Biochemist: What surface of the target, a head-tail connector protein from Clostridium, does this 87-residue minibinder cover?

The target sequence: MKISEVTEDILKQYLRIDYDEPLLNMFMISSKSYIKKYLNLDDDVLDAKEDLTIVYLALINDMYDKREFTSSGNIIPRTNAIIESILGLYSNNLV

The starting binder: SLSIKELLKLAVKLIDEAREKRGITPYEQLIILNKIIFYLEFGGPGKGDKLKKKIGKMIKEKLENIDENDEEEAEKVYQEIKKIILN

Here is the predicted structure of the unmutated complex.
Amino acid sequence: MKISEVTEDILKQYLRIDYDEPLLNMFMISSKSYIKKYLNLDDDVLDAKEDLTIVYLALINDMYDKREFTSSGNIIPRTNAIIESILGLYSNNLV
Amino acid sequence: SLSIKELLKLAVKLIDEAREKRGITPYEQLIILNKIIFYLEFGGPGKGDKLKKKIGKMIKEKLENIDENDEEEAEKVYQEIKKIILN
């Protein structure tokens, strides 16, 4: 599944919500921006990498989750370790 | 292809709608905004946007000093940041 094929209905099922979350669009934009900048990819190249869709979904879930970020070291949001491993592997292979 | 200022304006608008729709607290509004800015701020080797950096620094400093149960202070901080973004 490509990132461009992820519908709002798929997101609502993934997040287990049954209401229209106004922030979904903003989370989609922010998640895509992060991956593009992390990997230095254009939209077309990003969309062709179907294994990045799981990263896209995981980042959306991270922004949706209202739990406080950790107070250790200046309250900086942390990306899931699995997400960082996937992005790291992609970054190494592109260099 | 929205500018960072336009994206932050959109973020604030949607955070306010989420508050109206599902009753998130002012502290939660700040947490969500901080996460959005964090993910939008991560970029390539170039310099970050001045507005995004200013807002991110302000949120980080205020969150370090806010009791999560102090809704009045969190509301004050959120409204200050909203003013800067919408100006």
């Amino acid at each position: 599944m490509k990132i461009s094929e992820v519908t709002e209905d798929i997101l609502k099922q993934y997040l287990r919500i049954d209401y229209d979350e106004p922030l979904l669009n903003m989370f989609m934009i922010s998640s895509k921006s992060y991956i593009k900048k992390y990997l230095n990819l254009d939209d077309d190249v990003l969309d062709a990498k179907e294994d990045l869709t799981i990263v896209y979904l995981a980042l959306i879930n991270d922004m949706y989750d209202k739990r406080e970020f950790t107070s250790s070291g200046n309250i900086i949001p942390r990306t899931n370790a699995i997400i960082e491993s996937i992005l790291g592997l992609y970054s190494n292979n592109l260099v | 292809s929205l500018s960072i200022k336009e994206l932050l304006k959109l973020a604030v608008k949607l955070i306010d709608e989420a508050r109206e729709k599902r009753g998130i607290t002012p502290y939660e509004q700040l947490i969500i905004l901080n996460k959005i800015i964090f993910y939008l701020e991560f970029g390539g080797p170039g310099k970050g946007d001045k507005l995004k950096k200013k807002i991110g620094k302000m949120i980080k400093e205020k969150l370090e000093n806010i009791d999560e149960n102090d809704e009045e202070e969190a509301e004050k901080v959120y409204q200050e940041i909203k003013k800067i973004i919408l100006n």

Structural biologist: It covers a largely helical, hydrophobic face that includes target Leu23, Met26, Phe27, Tyr34 and Met63, bordered by Asp62 and a charged loop from Asp65 to Glu68. The structures and outcomes are all computer predictions, not measurements.

Biochemist: What does Arg22→Val/Tyr27→Arg/Asp49→Asn/Lys60→Ile do to the starting binder?

Structural biologist: It ranks better and becomes the best design so far, which is always the base for new mutations. Val22 keeps the contact with target Tyr19, giving up a salt bridge to Glu21 but removing a positive charge near Lys66. Arg27 forms a salt bridge with target Glu68, which tyrosine only grazes. Ile60 rests against target Ile75 and Pro77, whereas lysine just brushes Ile76. Position 49 stays off the interface. Better charge matching and hydrophobic contact may both help, but their shares cannot be separated.

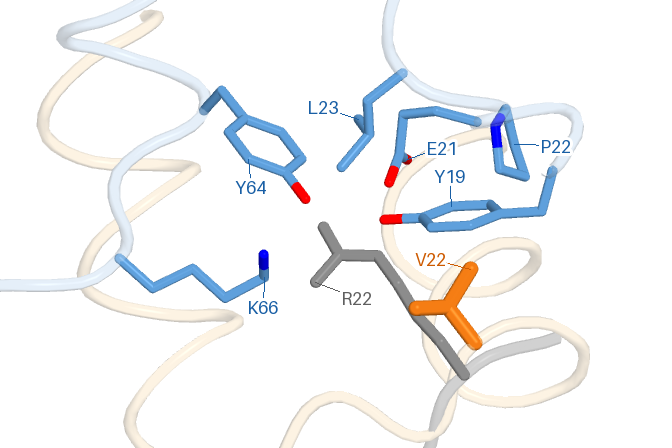
Arg22→Val, with the old side chain gray, the new one orange, and target Tyr19, Glu21 and Lys66 blue. Only one of the repeated predictions is pictured each time, with dashes for its possible hydrogen bonds; some don't hold up in repeat predictions, and the text doesn't count them.

Biochemist: What about Lys35→His, in the second helix?

Structural biologist: Predicted affinity is far lower. Lys35 hydrogen bonds to the target backbone at Asp62, Asp65 and Arg67 and lies against Met63 and Phe69. With histidine, the binder cannot be placed reliably. A shorter, mostly neutral ring probably cannot reach the backbone oxygens as lysine's amino group does.

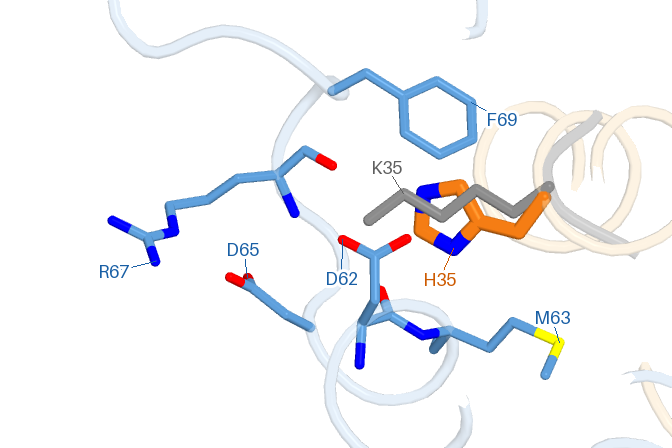
Lys35→His, overlaid on the earlier pose, with target Asp62, Asp65 and Arg67.

Biochemist: And Glu17→Thr/Ala18→Gly/Ile36→His/Phe42→Tyr?

Structural biologist: That design ranks far worse. Beforehand, Glu17 and Ala18 meet target Pro22, with Ala18 also on target Leu23; Ile36 covers target Met26 and Phe27; and Phe42 grazes target Tyr34. No dependable complex emerges afterward. Histidine may be too polar for that hydrophobic patch, and glycine may loosen the first helix.

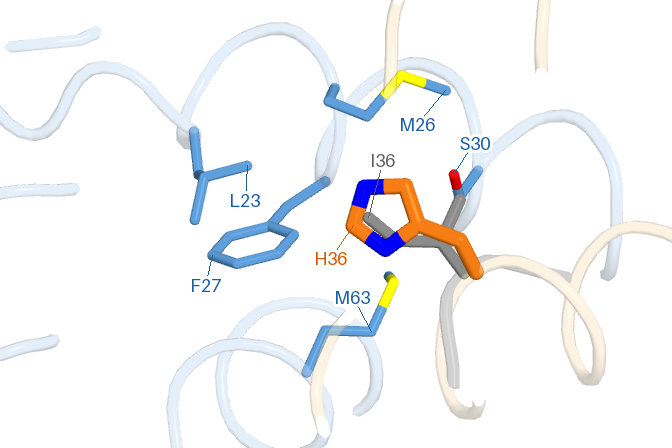
Ile36→His, overlaid on the earlier pose, with target Met26 and Phe27.

Biochemist: How does Leu7→Ala/Leu10→Gly/Tyr39→Met/Ile60→Val fare?

Structural biologist: It is expected to be a much weaker binder, and its placement is uncertain. Tyr39 normally nestles among target Ser30, Tyr34, Leu59 and Met63 and hydrogen bonds to Asp62; methionine has neither its ring nor its hydroxyl. The other mutations trim hydrophobic side chains: Leu10 on target Met26, Leu7 at the fringe, and Ile60 on target Ile75 and Pro77. Any of these losses could contribute.

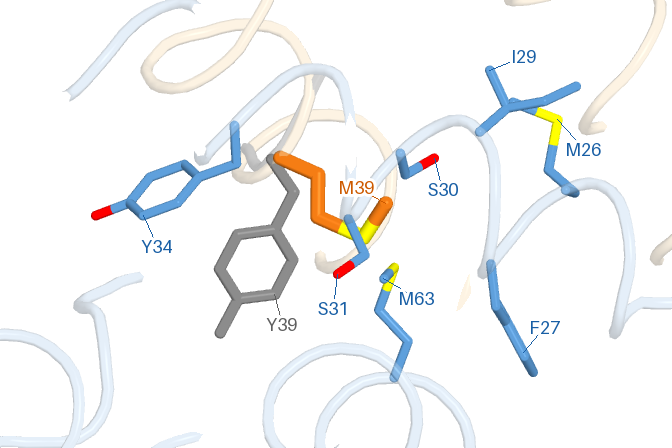
Tyr39→Met, overlaid on the earlier pose, with target Ser30, Tyr34 and Met63.

Biochemist: What happens with Leu14→Lys, in the first helix?

Structural biologist: It is predicted to be harmless, ranking about the same, and is not kept. In the best design so far, Leu14 only skims target Pro22, Leu23 and Met26, and lysine still skims Pro22 and Leu23. Binder Lys35 gains a salt bridge to target Asp62, while binder Ile15, Ala18 and Glu64 lose contacts. Position 14 may be exposed enough for the charge to stay in water.

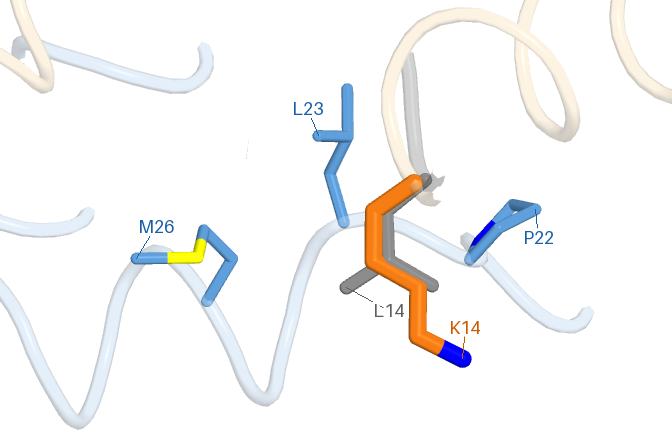
Leu14→Lys with target Pro22, Leu23 and Met26.

Biochemist: And Leu14→Phe/Tyr39→Phe/Leu40→Val/Glu64→Asp?

Structural biologist: This ranks far worse, with no trustworthy binding arrangement. Phenylalanine lacks the hydroxyl that Tyr39 offers target Asp62, which is one plausible cause. But Leu40, on target Met26 and Ser30, and Glu64, on target Ile75, are both shortened, and the peripheral Leu14 grows bulkier, so the hydroxyl's role is not isolated.

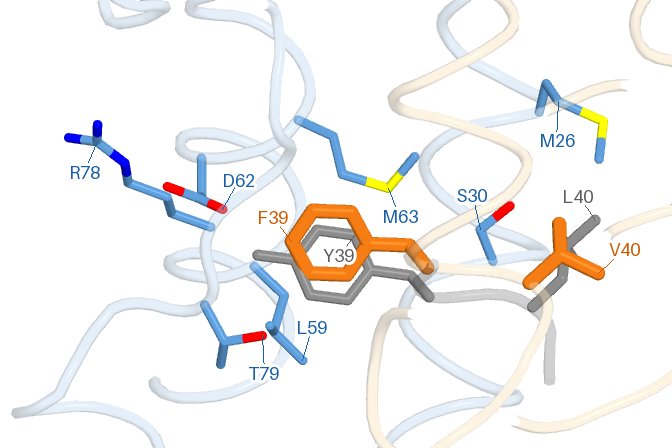
Tyr39→Phe/Leu40→Val with target Met26, Ser30 and Asp62.

Biochemist: What does Lys35→Leu do?

Structural biologist: It is predicted to be very harmful, leaving the binder without a clear position. Leucine could in principle supply hydrophobic contact with target Met63 and Phe69, but its side chain cannot hydrogen bond to the target backbone. Together with the histidine result, this suggests that the site needs a long side chain with a charged, hydrogen-donating tip.

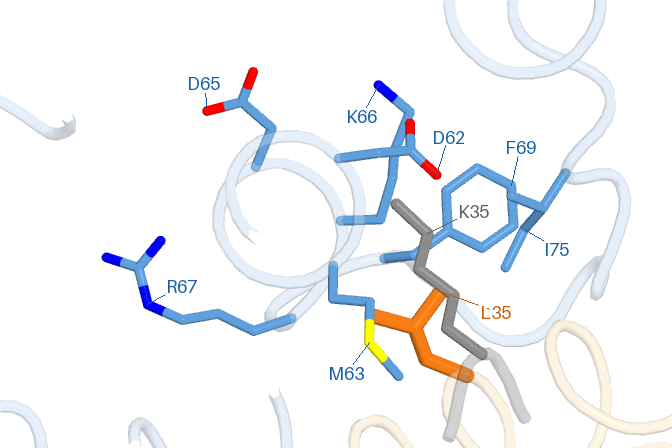
Lys35→Leu with target Asp62, Met63, Asp65 and Phe69.

Biochemist: How about Leu14→Ile/Asn34→Ile/Tyr39→Trp/Phe42→Leu?

Structural biologist: Predicted affinity falls sharply, and the new contacts are too uncertain to read. Binder Leu14, Asn34 and Phe42 touch the target only lightly beforehand, so suspicion falls on position 39. Tryptophan may be too large for the space by target Tyr34, Leu59 and Met63, and poorly shaped to bond with Asp62.

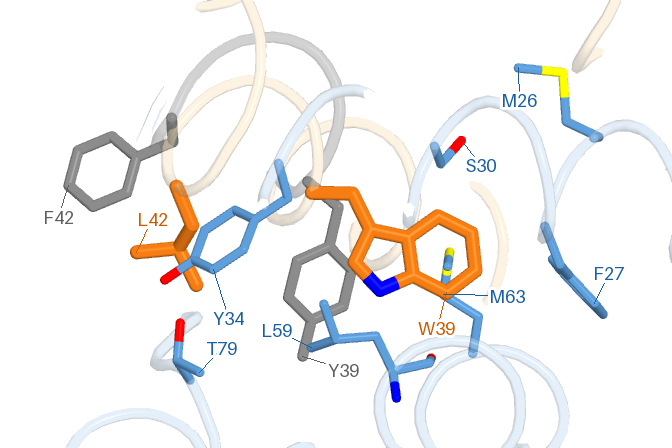
Tyr39→Trp/Phe42→Leu, overlaid on the earlier pose, with target Tyr34, Leu59 and Met63.

Biochemist: And Gly43→Met, in the loop after the second helix?

Structural biologist: The design ranks far worse and has no settled placement. Gly43 makes only glancing contact with target Lys37, so the contacts do not explain this. The loop may need a backbone shape that glycine adopts easily, or may lack room for a side chain.

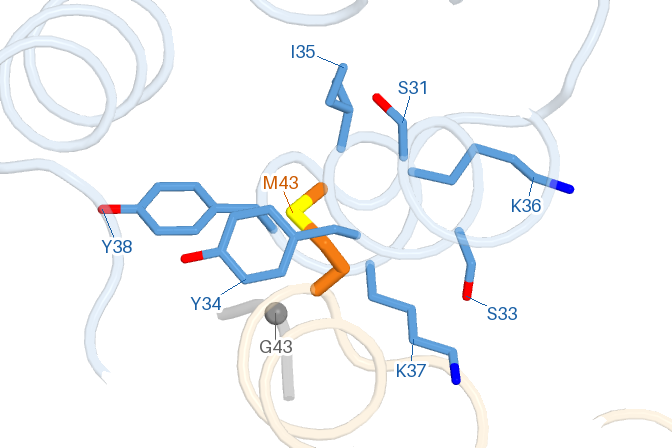
Gly43→Met, overlaid on the earlier pose, with target Tyr34, Lys37 and Tyr38.

Biochemist: What about Leu51→Lys, in the third helix?

Structural biologist: It is predicted to be helpful, and it joins the four mutations already kept in the best design so far. Neither leucine nor lysine here makes lasting contact with the target, and binder Phe38 loses its contact with target Arg78, so the interface does not explain the gain. Lysine may simply suit this part of the binder's own helix.

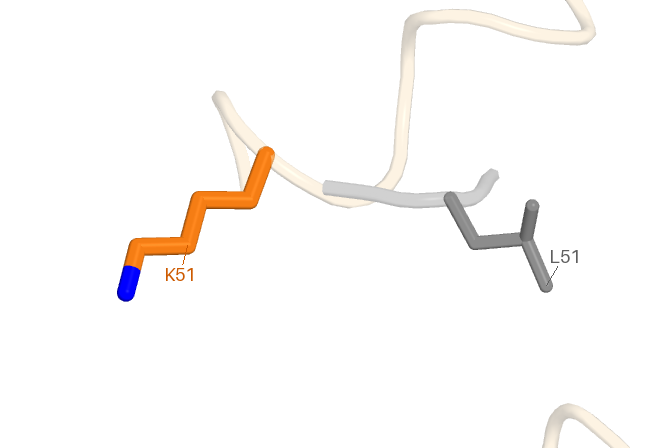
Leu51→Lys, with no target residue near enough to draw.

Biochemist: How does Ala11→Ile/Ile15→Tyr/Ile31→Leu/Gly44→Ser compare with that?

Structural biologist: A much weaker binder is expected, with no reliable complex. Ala11 and Ile15 sit against target Met26 and Leu23 respectively, where larger side chains may crowd the fit. Reshaping Ile31, on target Lys66 and Glu68, or restricting the loop at Gly44, near target Lys37, could also matter.

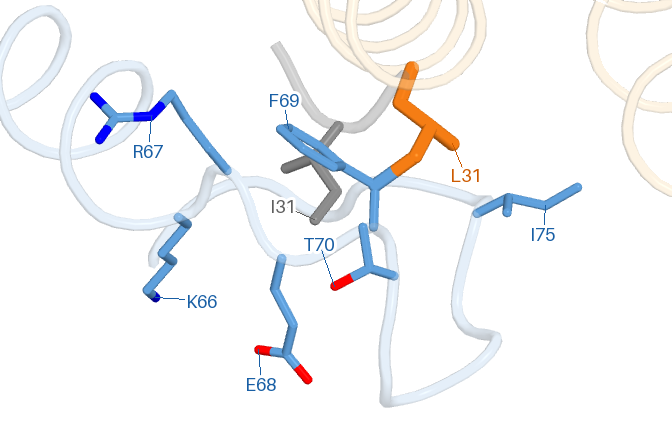
Ile31→Leu with target Lys66, Glu68 and Phe69.

Biochemist: And Asn34→Glu/Pro45→Asp/Lys47→Pro/Lys50→Glu?

Structural biologist: It ranks far worse. Glu34 meets target Pro77, whereas asparagine only brushes Ile75, but Asp45 loses proline's contact with target Tyr38. Positions 47 and 50 stay off the interface. Elsewhere, Arg27 loses its salt bridge to target Glu68, Ile60 leaves target Ile75, and Ile31 trades target Lys66 for Phe69. An altered loop and added negative charge may shift the whole binder.

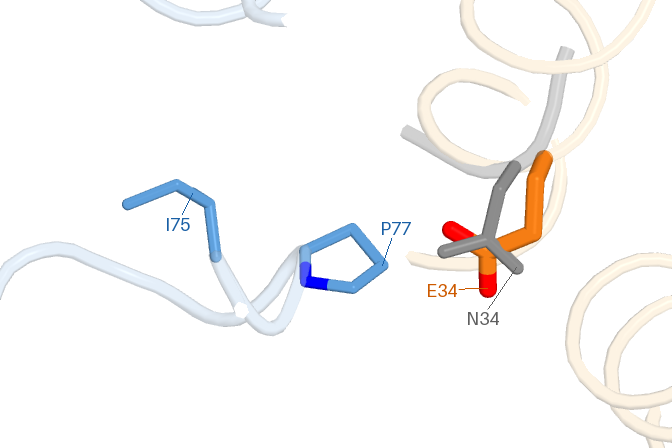
Asn34→Glu with target Ile75 and Pro77.

Biochemist: What comes of Ala11→Trp/Glu28→Gln/Ile31→Glu/Gly44→Tyr?

Structural biologist: Computed affinity is much lower, and the binding geometry is unresolved. Large rings replace tiny residues at position 11, against target Met26, and position 44, near target Lys37, so crowding is plausible. Glu28 and Ile31 both lean on target Lys66 beforehand, and a glutamate at 31 might repel the neighboring target Glu68.

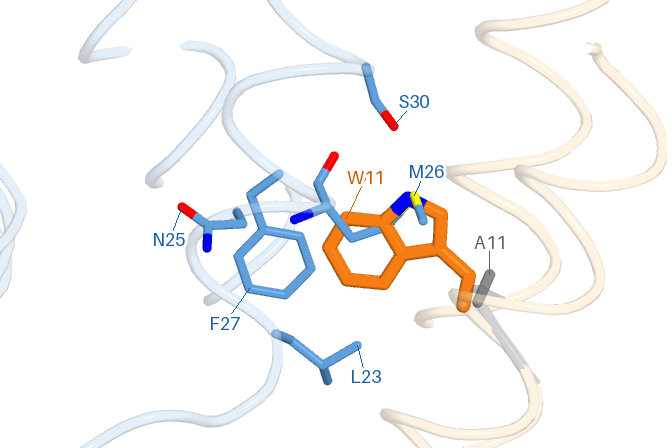
Ala11→Trp, overlaid on the earlier pose, with target Leu23, Met26 and Phe27.

Biochemist: And Glu28→Trp by itself?

Structural biologist: That mutation is predicted to be very harmful. Tryptophan keeps the contact with target Lys66 and adds Phe69, while binder Ile31 and Asn34 pick up target Ile75. However, Glu17 leaves target Pro22, Val22 leaves target Tyr19, and Ile31 leaves target Lys66. The ring may tilt the binder, buying local contact at the first helix's expense, and it also removes a negative charge beside the target's lysine.

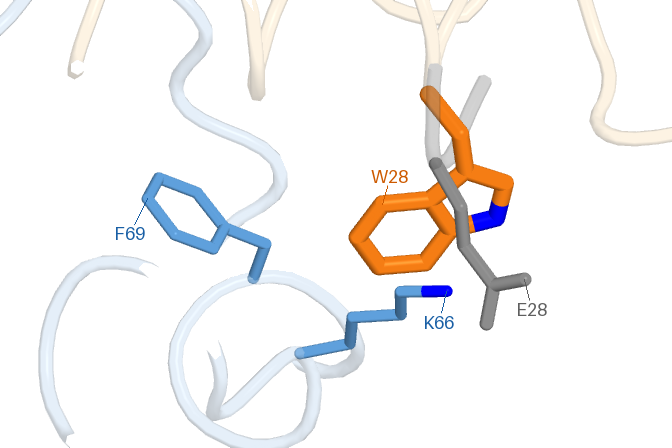
Glu28→Trp with target Lys66 and Phe69.

Biochemist: What about Ile15→Glu/Arg27→His/Ile32→Met/Phe38→Tyr?

Structural biologist: It is expected to be a far weaker binder. His27 loses arginine's salt bridge to target Glu68, and Ile31 also lets go of that residue. Tyr38 loses phenylalanine's hold on target Tyr34 and Pro77. Glu15 still meets target Leu23, but now sets a charge against a hydrophobic side chain. Met32 keeps target Leu23 and Phe27 while swapping Lys66 for Arg67. Several of these changes probably add up.

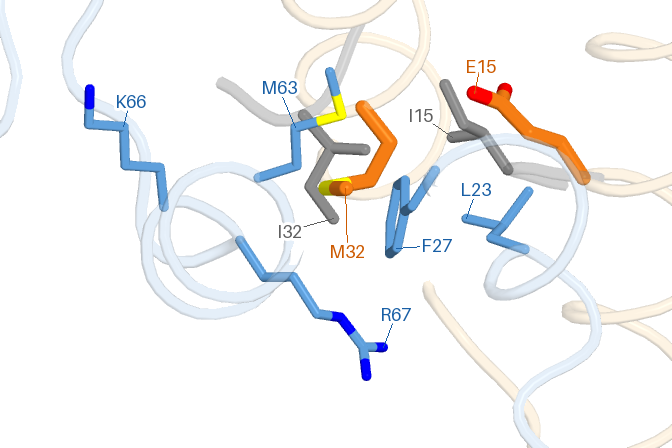
Ile15→Glu/Ile32→Met with target Leu23, Phe27, Lys66 and Arg67.

Biochemist: How does Leu10→Glu/Ala11→Gln/Val22→Ala/Phe42→Arg do?

Structural biologist: It ranks far worse and cannot be positioned with confidence. Polar side chains replace Leu10 and Ala11 on target Met26, and Val22 shrinks beside target Tyr19 and Pro22. In the best design so far, Phe42 lies against target Tyr34, Lys37 and Tyr38, so arginine there could face a like charge. Lost hydrophobic cover is a likely common thread.

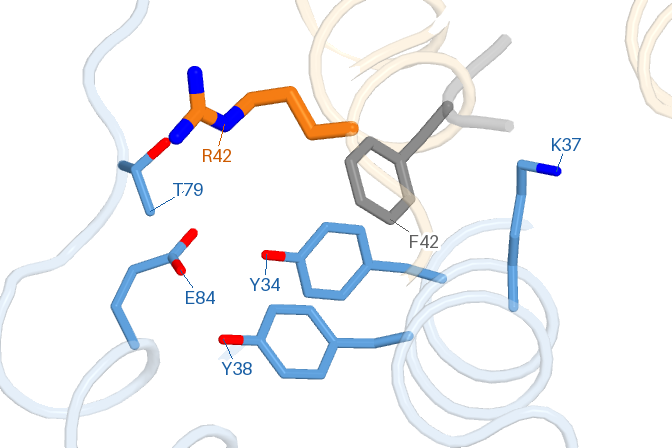
Phe42→Arg with target Tyr34, Lys37 and Tyr38.

Biochemist: And Pro45→Met?

Structural biologist: Predicted affinity is far lower. Proline rests on target Tyr38, which methionine hardly reaches. Farther away, Arg27 loses its salt bridge to target Glu68, Ile31 moves from target Glu68 to Phe69, and Lys35 slips off target Met63. The design containing Asp45 loses the same salt bridge, so proline's rigidity may hold the loop in a shape that seats the second helix.

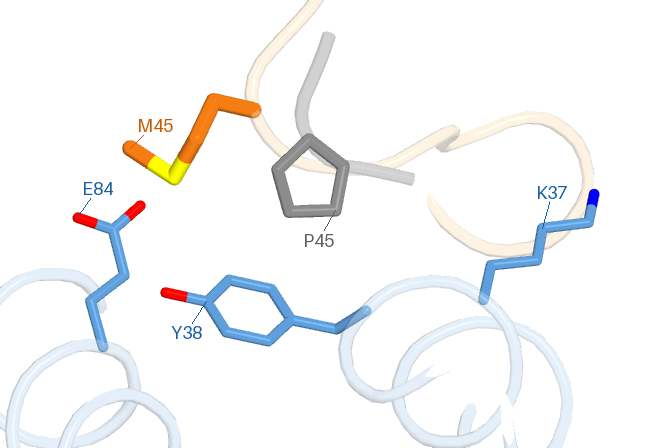
Pro45→Met with target Lys37, Tyr38 and Glu84.

Biochemist: Which design is best overall?

Structural biologist: The one carrying Arg22→Val/Tyr27→Arg/Asp49→Asn/Leu51→Lys/Lys60→Ile. It ranks far better than the start, and its interface is predicted with confidence.

Its sequence: SLSIKELLKLAVKLIDEAREKVGITPREQLIILNKIIFYLEFGGPGKGNKKKKKIGKMIIEKLENIDENDEEEAEKVYQEIKKIILN

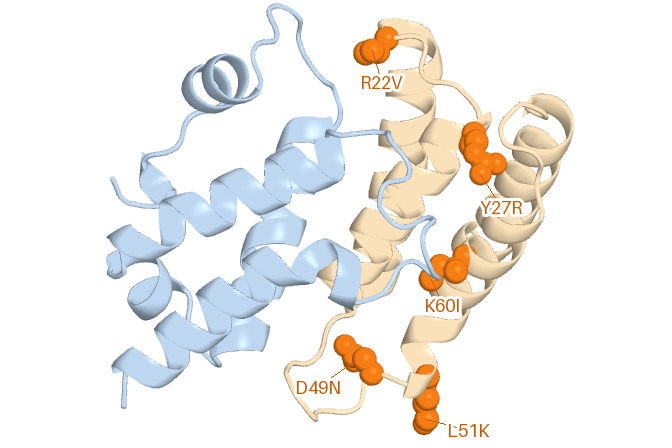
The whole final complex, with the target pale blue, the binder pale orange and the mutated side chains as orange spheres.

Biochemist: So what does this target want from a binder?

Structural biologist: The predictions favor a second helix that lays hydrophobic Ile32 and Ile36 over target Leu23, Met26 and Phe27, with Phe38 on target Tyr34 and Pro77, and Lys35 and Tyr39 bonding to target Asp62. Single mutations support the need for Lys35; the case for Tyr39 rests on its contacts and on combined mutations.

Around that core, they favor nonpolar binder residues at 10, 11 and 15, with 11 kept small, and Phe42 against the target's Tyr34 and Tyr38. Valine at 22, arginine at 27 facing target Glu68 and isoleucine at 60 on target Ile75 are favored as part of a group. Lysine is favored at binder position 51, away from the interface, and tolerated at 14.

They disfavor replacing the binder's Gly43 or Pro45 with methionine, putting a bulky ring at 28, and probably setting polar groups against the target's hydrophobic patch. An added local contact is worth little in these predictions if the rest of the interface slips.